Reshaping a minibinder for a FeoA-like domain

The binder covers a surface of the ferrous iron transporter FeoA-like domain-containing protein made of a short helix and the neighbouring strand and loops, where hydrophobic side chains lie among charged ones. It is a 76-residue minibinder that meets this surface with three strands. All structures and binding effects described here are computed estimates, which only experiments could confirm.

Target sequence: MIKLSSLMIGKSAVIREFEKSDLHIKLMEMGCVPGETVKVEKIAPLGDPICIIVAGYNLSLRKTEADHIWVEEILAV

Starting binder: DPQPGDEFYYVIQVLLKRPDGTRVVKREVVRVPDFSEESRARVERRAAELKREFRRRYGEPGSSIAIRLDPAYRRQ

Predicted complex (target, then binder):
Amino acid sequence: MIKLSSLMIGKSAVIREFEKSDLHIKLMEMGCVPGETVKVEKIAPLGDPICIIVAGYNLSLRKTEADHIWVEEILAV
Amino acid sequence: DPQPGDEFYYVIQVLLKRPDGTRVVKREVVRVPDFSEESRARVERRAAELKREFRRRYGEPGSSIAIRLDPAYRRQ
């Protein structure tokens, strides 16, 4: 698994776990739910914010927020 | 797979779709002790409350409201 902040632009992954903090409730309220697919659409030049598609919509995350999300990359074969 | 000692949740998603095509979405995270039928029933009652609140606050003639419940857990 890798952090969502390490997922390359255009790649997709499945959300698996969160870092231990209170941020996970906010992330799930925004649609970042374990088992949900996420795709990185854009990454700003400084690596922050990171724009993803999740739960059928675009969501912009700070890098610190994306650092709290552990994902399993989906490899197209 | 969820295990004993995990933190268990349901994520309630309420989606209201207006006749003009606009959508209103809200999510509420509910912590539960397990994924038992009792826990599910409690969350379903909360979802019904949210549905009524959404209809009252955002509902227009011709609007539709959908509820989705997603189980979630966090490993300790």
């Amino acid at each position: 698994m890798i952090k969502l902040s390490s997922l390359m632009i255009g790649k997709s992954a499945v959300i698996r776990e969160f870092e231990k903090s209170d941020l996970h409730i906010k992330l799930m309220e925004m649609g970042c739910v374990p088992g949900e697919t996420v795709k990185v659409e854009k990454i700003a030049p400084l690596g922050d914010p990171i724009c993803i598609i999740v739960a059928g919509y675009n969501l912009s995350l700070r890098k610190t927020e994306a650092d709290h999300i552990w994902v399993e990359e989906i490899l197209a074969v | 797979d969820p295990q004993p000692g995990d933190e268990f949740y349901y994520v309630i998603q309420v989606l209201l779709k207006r006749p003009d095509g606009t959508r209103v979405v809200k999510r509420e995270v509910v912590r539960v002790p397990d994924f038992s039928e009792e826990s599910r029933a409690r969350v379903e009652r909360r979802a019904a409350e949210l549905k009524r609140e959404f209809r009252r606050r955002y509902g227009e003639p011709g609007s539709s409201i959908a509820i989705r419940l997603d189980p979630a857990y966090r490993r300790q």

Each mutant is built on and compared with the incumbent, the best design so far. Edits always refer to binder positions.

What does p.Glu7Ser do in the binder's first strand?

Result: It is predicted to impair binding. Glu7 only grazes target His24, yet the serine mutant cannot be placed reliably on the target. So faint a contact does not explain the loss.

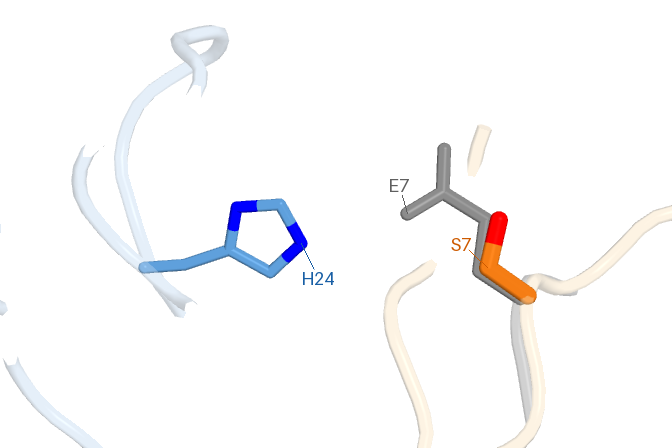
The p.Glu7Ser edit beside target His24, with the old side chain gray, the new one orange and target residues blue. Each close-up shows one of several predicted models, with close polar atoms joined by dashes; the text goes by what most predictions agree on, which may be fewer bonds.

How does p.Asp70Thr fare in the third strand?

Result: Predicted affinity rises, and this mutant becomes the incumbent. Aspartate hardly reaches target Val33, whereas threonine rests against it. An uncharged side chain with a methyl group probably suits this hydrophobic neighbour better than a carboxylate does.

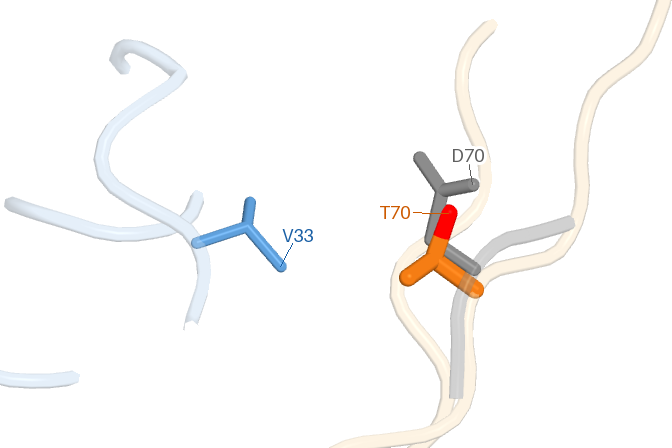
The p.Asp70Thr edit beside target Val33.

What follows from p.Tyr9Ser in the first strand?

Result: The modelled interaction gets weaker. Tyr9 hydrogen-bonds to target His24 and lies against His24, Ile25 and Met28 of the target helix. With serine, the binder's placement becomes uncertain. Serine retains a hydroxyl but presumably lacks the reach and broad surface of the ring.

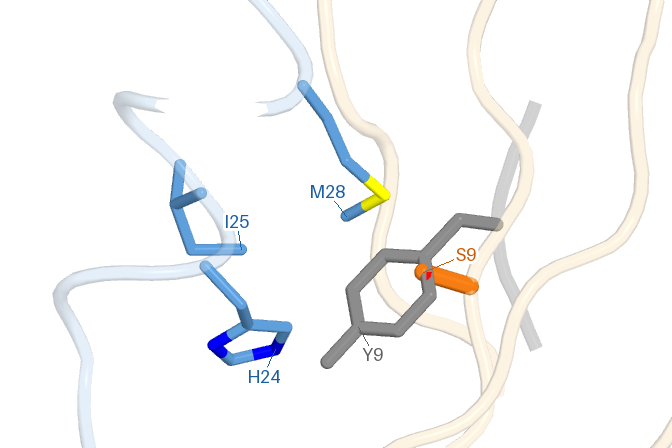
The p.Tyr9Ser edit with target His24, Ile25 and Met28.

How does the third strand respond to p.Arg74Trp?

Result: The edit is predicted to be very damaging. Arg74 leans on target His24 and hydrogen-bonds both to it and to the backbone of target Glu19 and Ser21. The mutant has no dependable binding arrangement, perhaps because the rigid indole is too bulky here.

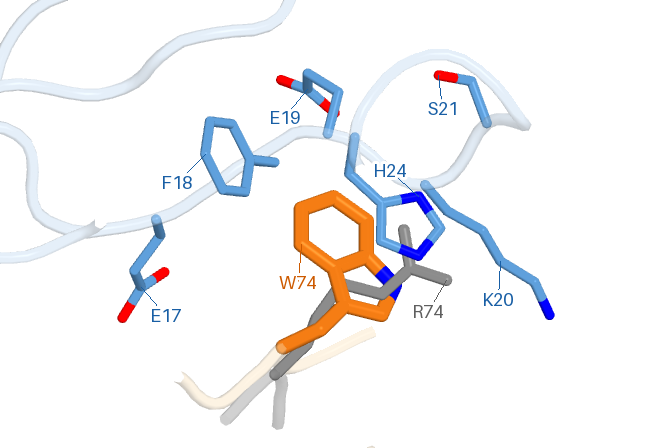
The p.Arg74Trp edit with target Glu17 through Ser21 and His24.

What happens when p.Glu7Gln replaces an acid with its amide?

Result: Predicted affinity falls. Glutamine brushes target His24 just as glutamate does, but binder Arg74 loses its hydrogen bond to the backbone of target Glu19. Since side-chain size hardly changes, the negative charge may be what matters.

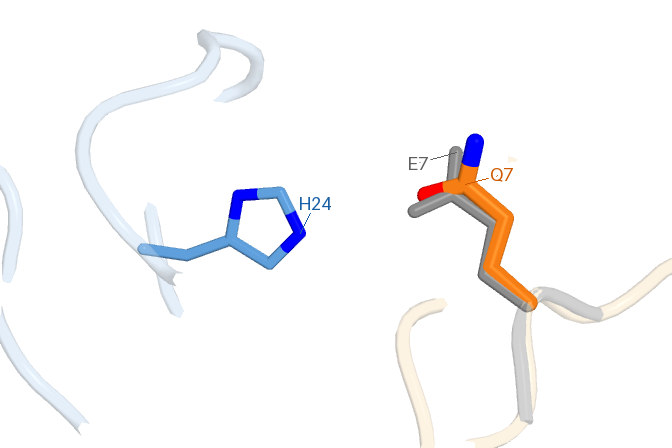
The p.Glu7Gln edit next to target His24.

What is the effect of p.Arg68Leu in the third strand?

Result: The modelled interaction gets much weaker. Arg68 forms a salt bridge with target Glu36 in the incumbent, and the mutant yields no trustworthy complex. Leucine cannot pair with an acid, which plausibly contributes to the loss.

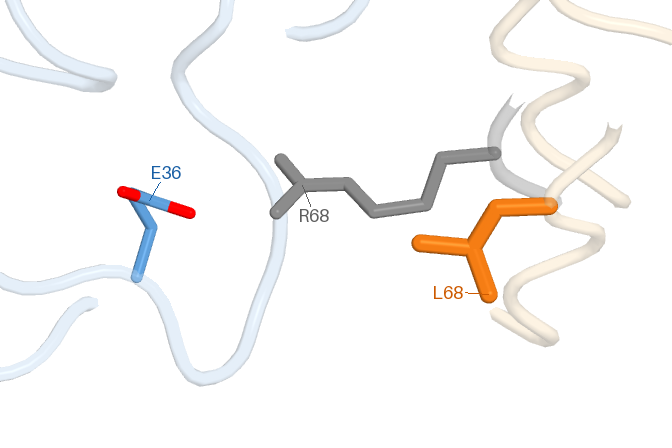
The p.Arg68Leu edit beside target Glu36.

How does p.Glu7Leu, a hydrophobic replacement, compare with the incumbent?

Result: It is predicted to be damaging. The light touch on target His24 gives way to no lasting contact, and binder Arg74 again loses its bond to the target Glu19 backbone. Serine, glutamine and leucine all remove the charge, which supports a role for the carboxylate.

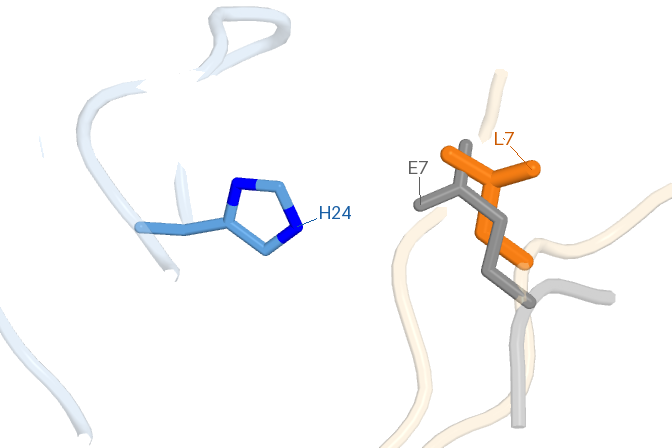
The p.Glu7Leu edit near target His24.

What does p.Gln76Trp do at the binder's C-terminus?

Result: Binding is predicted to be impaired. Gln76 hydrogen-bonds to target Lys20, while tryptophan finds no consistent partner. The bond from binder Arg74 to the target Glu19 backbone also disappears. The ring seems to cost polar contacts without adding any packing.

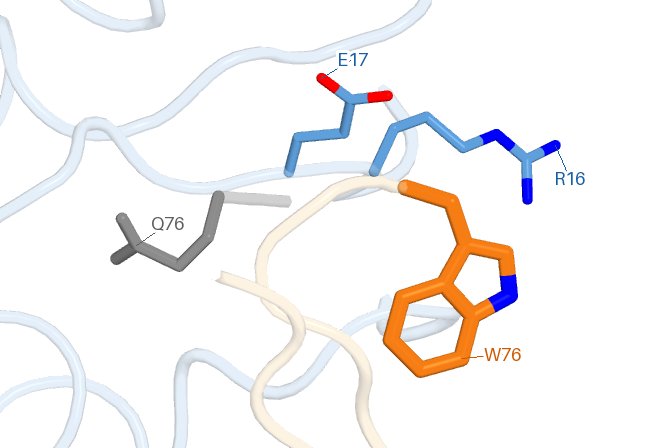
The p.Gln76Trp edit with target Arg16 and Glu17, the old binder superimposed on the new pose.

What comes of p.Arg27Tyr in the second strand?

Result: Predicted affinity falls sharply. Arg27 runs along target Glu29, Met30 and Gly31 and hydrogen-bonds to the Met30 backbone. With tyrosine, no convincing placement emerges. The end of a helix exposes backbone carbonyls, which likely suit a flexible, positive donor better than a stiff ring.

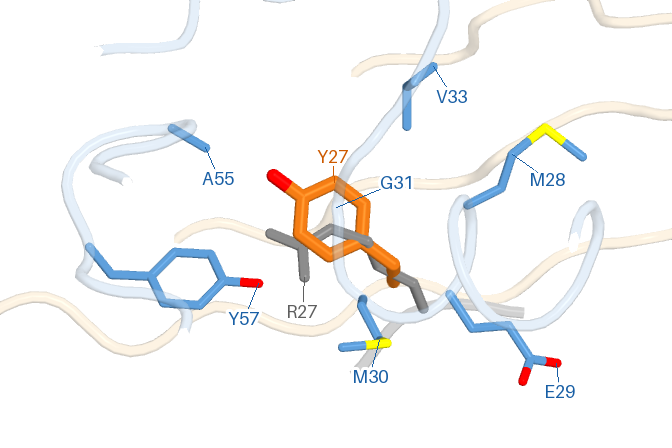
The p.Arg27Tyr edit with target Met28 through Gly31, Val33, Ala55 and Tyr57.

How does p.Arg74Val affect the complex?

Result: The modelled interaction gets much stronger, and the new incumbent carries Val74 along with Thr70. Arginine's hydrogen bonds give way to packing against target Phe18, Lys20 and His24. Elsewhere, binder Glu7 gains packing and a salt bridge with target Lys20, and binder Thr70 reaches target Pro34, although binder Arg68 loses its bridge to target Glu36. Compact valine may let the binder settle in a way that arginine and tryptophan do not.

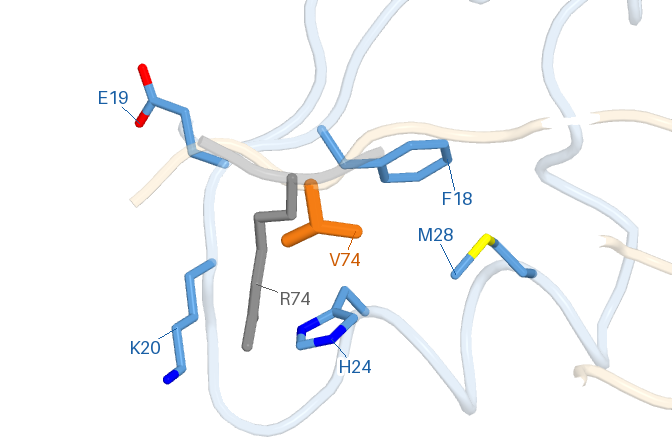
The p.Arg74Val edit with target Phe18, Glu19, Lys20, His24 and Met28, the old binder overlaid on the new pose.

What does p.Asp1Gly do at the N-terminus?

Result: It is predicted to be advantageous, so Gly1 joins the incumbent. Both residues merely skim target Glu17, but binder Tyr73 now lies against that glutamate and hydrogen-bonds to it. The benefit may be indirect, with removal of the aspartate easing repulsion between two acids.

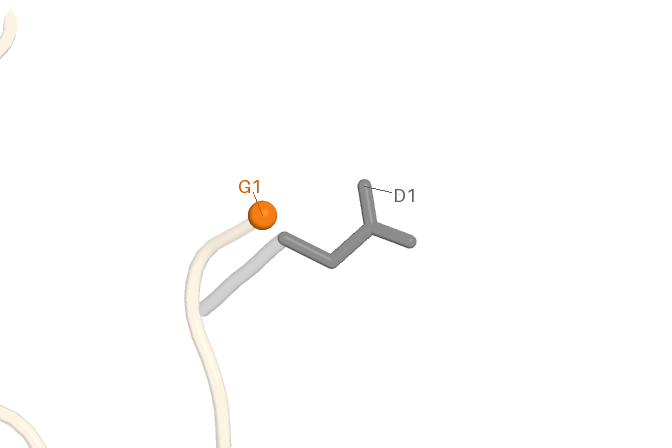
The p.Asp1Gly edit, with no target residue near enough to be drawn.

What difference does the extra carbon of p.Val74Leu make?

Result: Predicted affinity falls steeply. Leucine keeps valine's contacts with target Phe18, Lys20 and His24, but not the one with target Glu19 seen in this incumbent. Binder Val29 also parts from target Glu29. Hydrophobicity alone is apparently insufficient, and the site seems to need valine's short, branched shape.

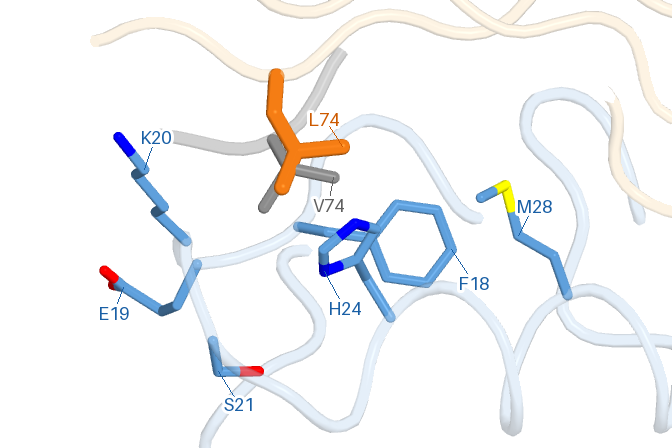
The p.Val74Leu edit with target Phe18 through Ser21, His24 and Met28.

How does p.Tyr73Ala fare in the third strand?

Result: It is predicted to be tolerated, with about the same outcome, and the incumbent stays. Tyrosine's hydrogen bond and packing with target Glu17 vanish, and alanine only brushes target Phe18. These contacts appear dispensable, which casts doubt on them as the source of the gain from Gly1.

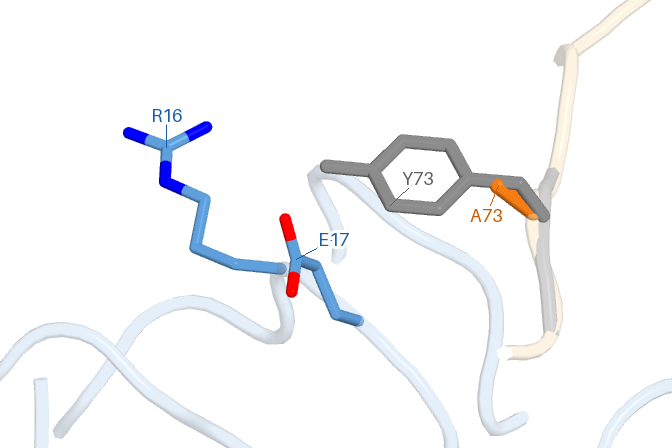
The p.Tyr73Ala edit with target Arg16 and Glu17.

What happens with p.Arg27Leu in the second strand?

Result: This edit is predicted to impair binding severely. In the current incumbent, Arg27 hydrogen-bonds to the backbone of target Glu29 and lies against target Glu29 and Gly31. Leucine retains only the Glu29 packing, suggesting that a hydrocarbon cannot stand in for arginine's reach and polar tip.

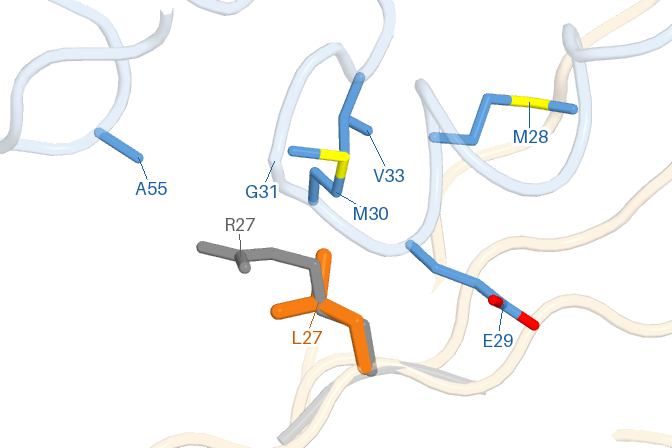
The p.Arg27Leu edit with target Met28 through Gly31, Val33 and Ala55.

What is the effect of p.Gly62Asp in a binder loop?

Result: Predicted affinity is essentially unchanged, and the edit is not kept. Neither residue maintains contact with the target. Binder Val29 loses its packing against target Glu29, so that same loss is unlikely by itself to explain the outcome of p.Val74Leu.

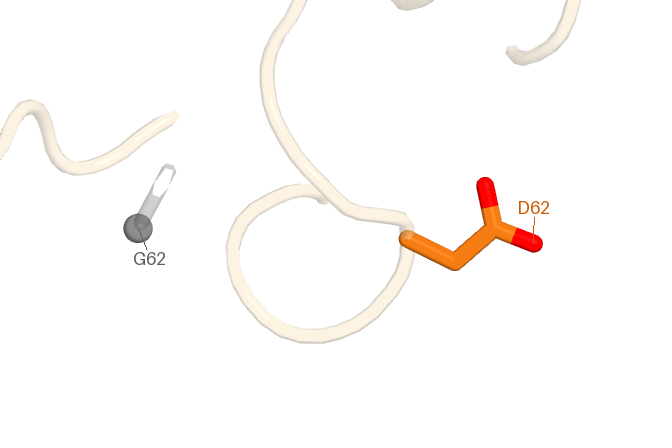
The p.Gly62Asp edit, with the old binder superimposed on the new pose and no target residue close enough to show.

How does the charge reversal p.Arg27Glu play out?

Result: The modelled interaction gets far weaker. Arginine's contacts with target Glu29 and Gly31 are lost, and the binder sits differently, with Glu27 touching target Lys39 and forming a salt bridge to it. An acid is probably unwelcome at the helix end, and a new ion pair elsewhere need not compensate.

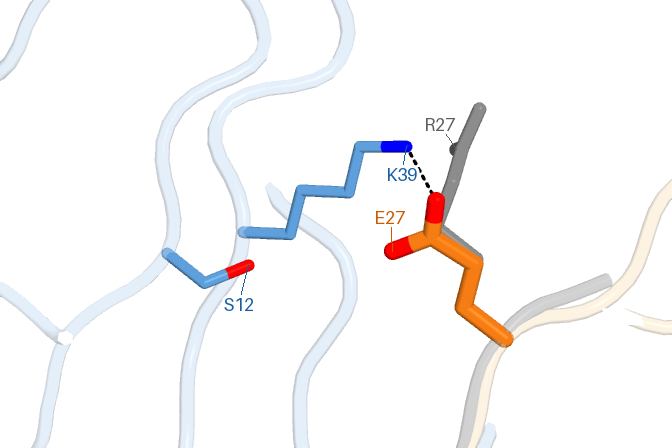
The p.Arg27Glu edit with target Ser12 and Lys39, the old binder overlaid on the new pose.

What does p.Gln13Ser do in the first strand?

Result: The modelled interaction stays about level, and the incumbent is retained. Glutamine scarcely meets target Val33, and serine has no persistent contact, so there seems to be little to lose here.

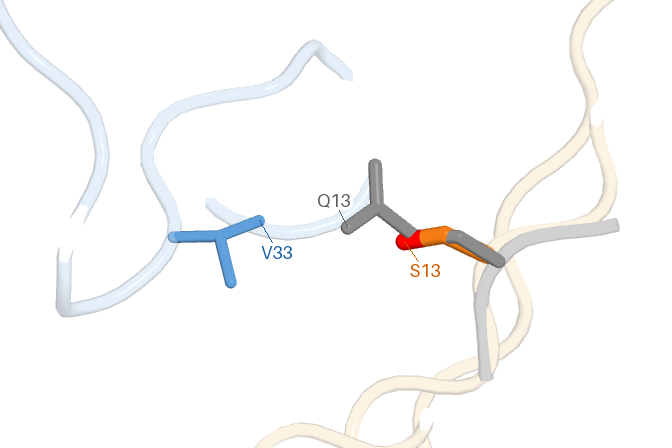
The p.Gln13Ser edit near target Val33.

The best design overall is p.Asp1Gly + p.Asp70Thr + p.Arg74Val. It is predicted to bind far better than the starting binder, and its interface is modelled with confidence.

Final binder: GPQPGDEFYYVIQVLLKRPDGTRVVKREVVRVPDFSEESRARVERRAAELKREFRRRYGEPGSSIAIRLTPAYVRQ

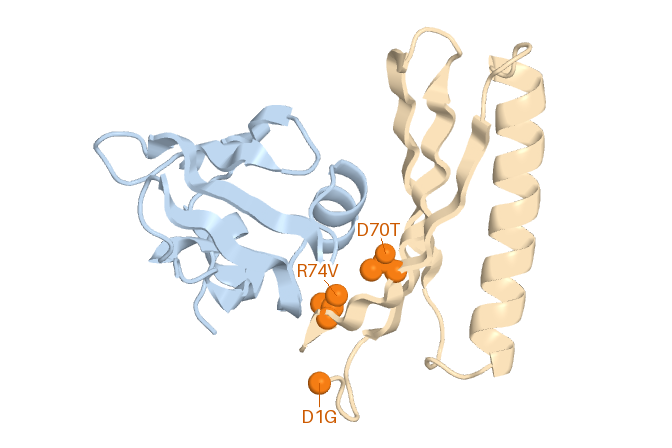
The whole final complex, with the target pale blue, the binder pale orange and the side chains that differ from the start as orange spheres.

Against this target, the predictions favor a sheet with a closely fitted, uncharged centre. Binder Tyr9, Val11 and Val29 cover the target helix around Ile25 and Met28, with tyrosine preferred to serine at position 9. Small side chains, Thr70 and Ala72, cover the target's Val33 and Pro34. At binder position 74, compact valine is strongly favored against target Phe18 through Lys20 and His24.

Around that centre, the predictions favor arginine at binder position 27 for the end of the target helix, glutamate at 7 near target Lys20 and His24, and glycine over aspartate at 1. Binder Arg68 and Gln76 are worth retaining, though each is tested only once, before Val74 is introduced. Binder Arg75 pairs with target Glu17 and makes backbone hydrogen bonds with target Phe18 and Lys20, but no mutant tests it. Binder positions 13, 62 and 73 tolerate the replacements tried. The predictions argue against side chains larger than valine at 74, neutral ones at 7, and aromatic, aliphatic or acidic substitutes for Arg27.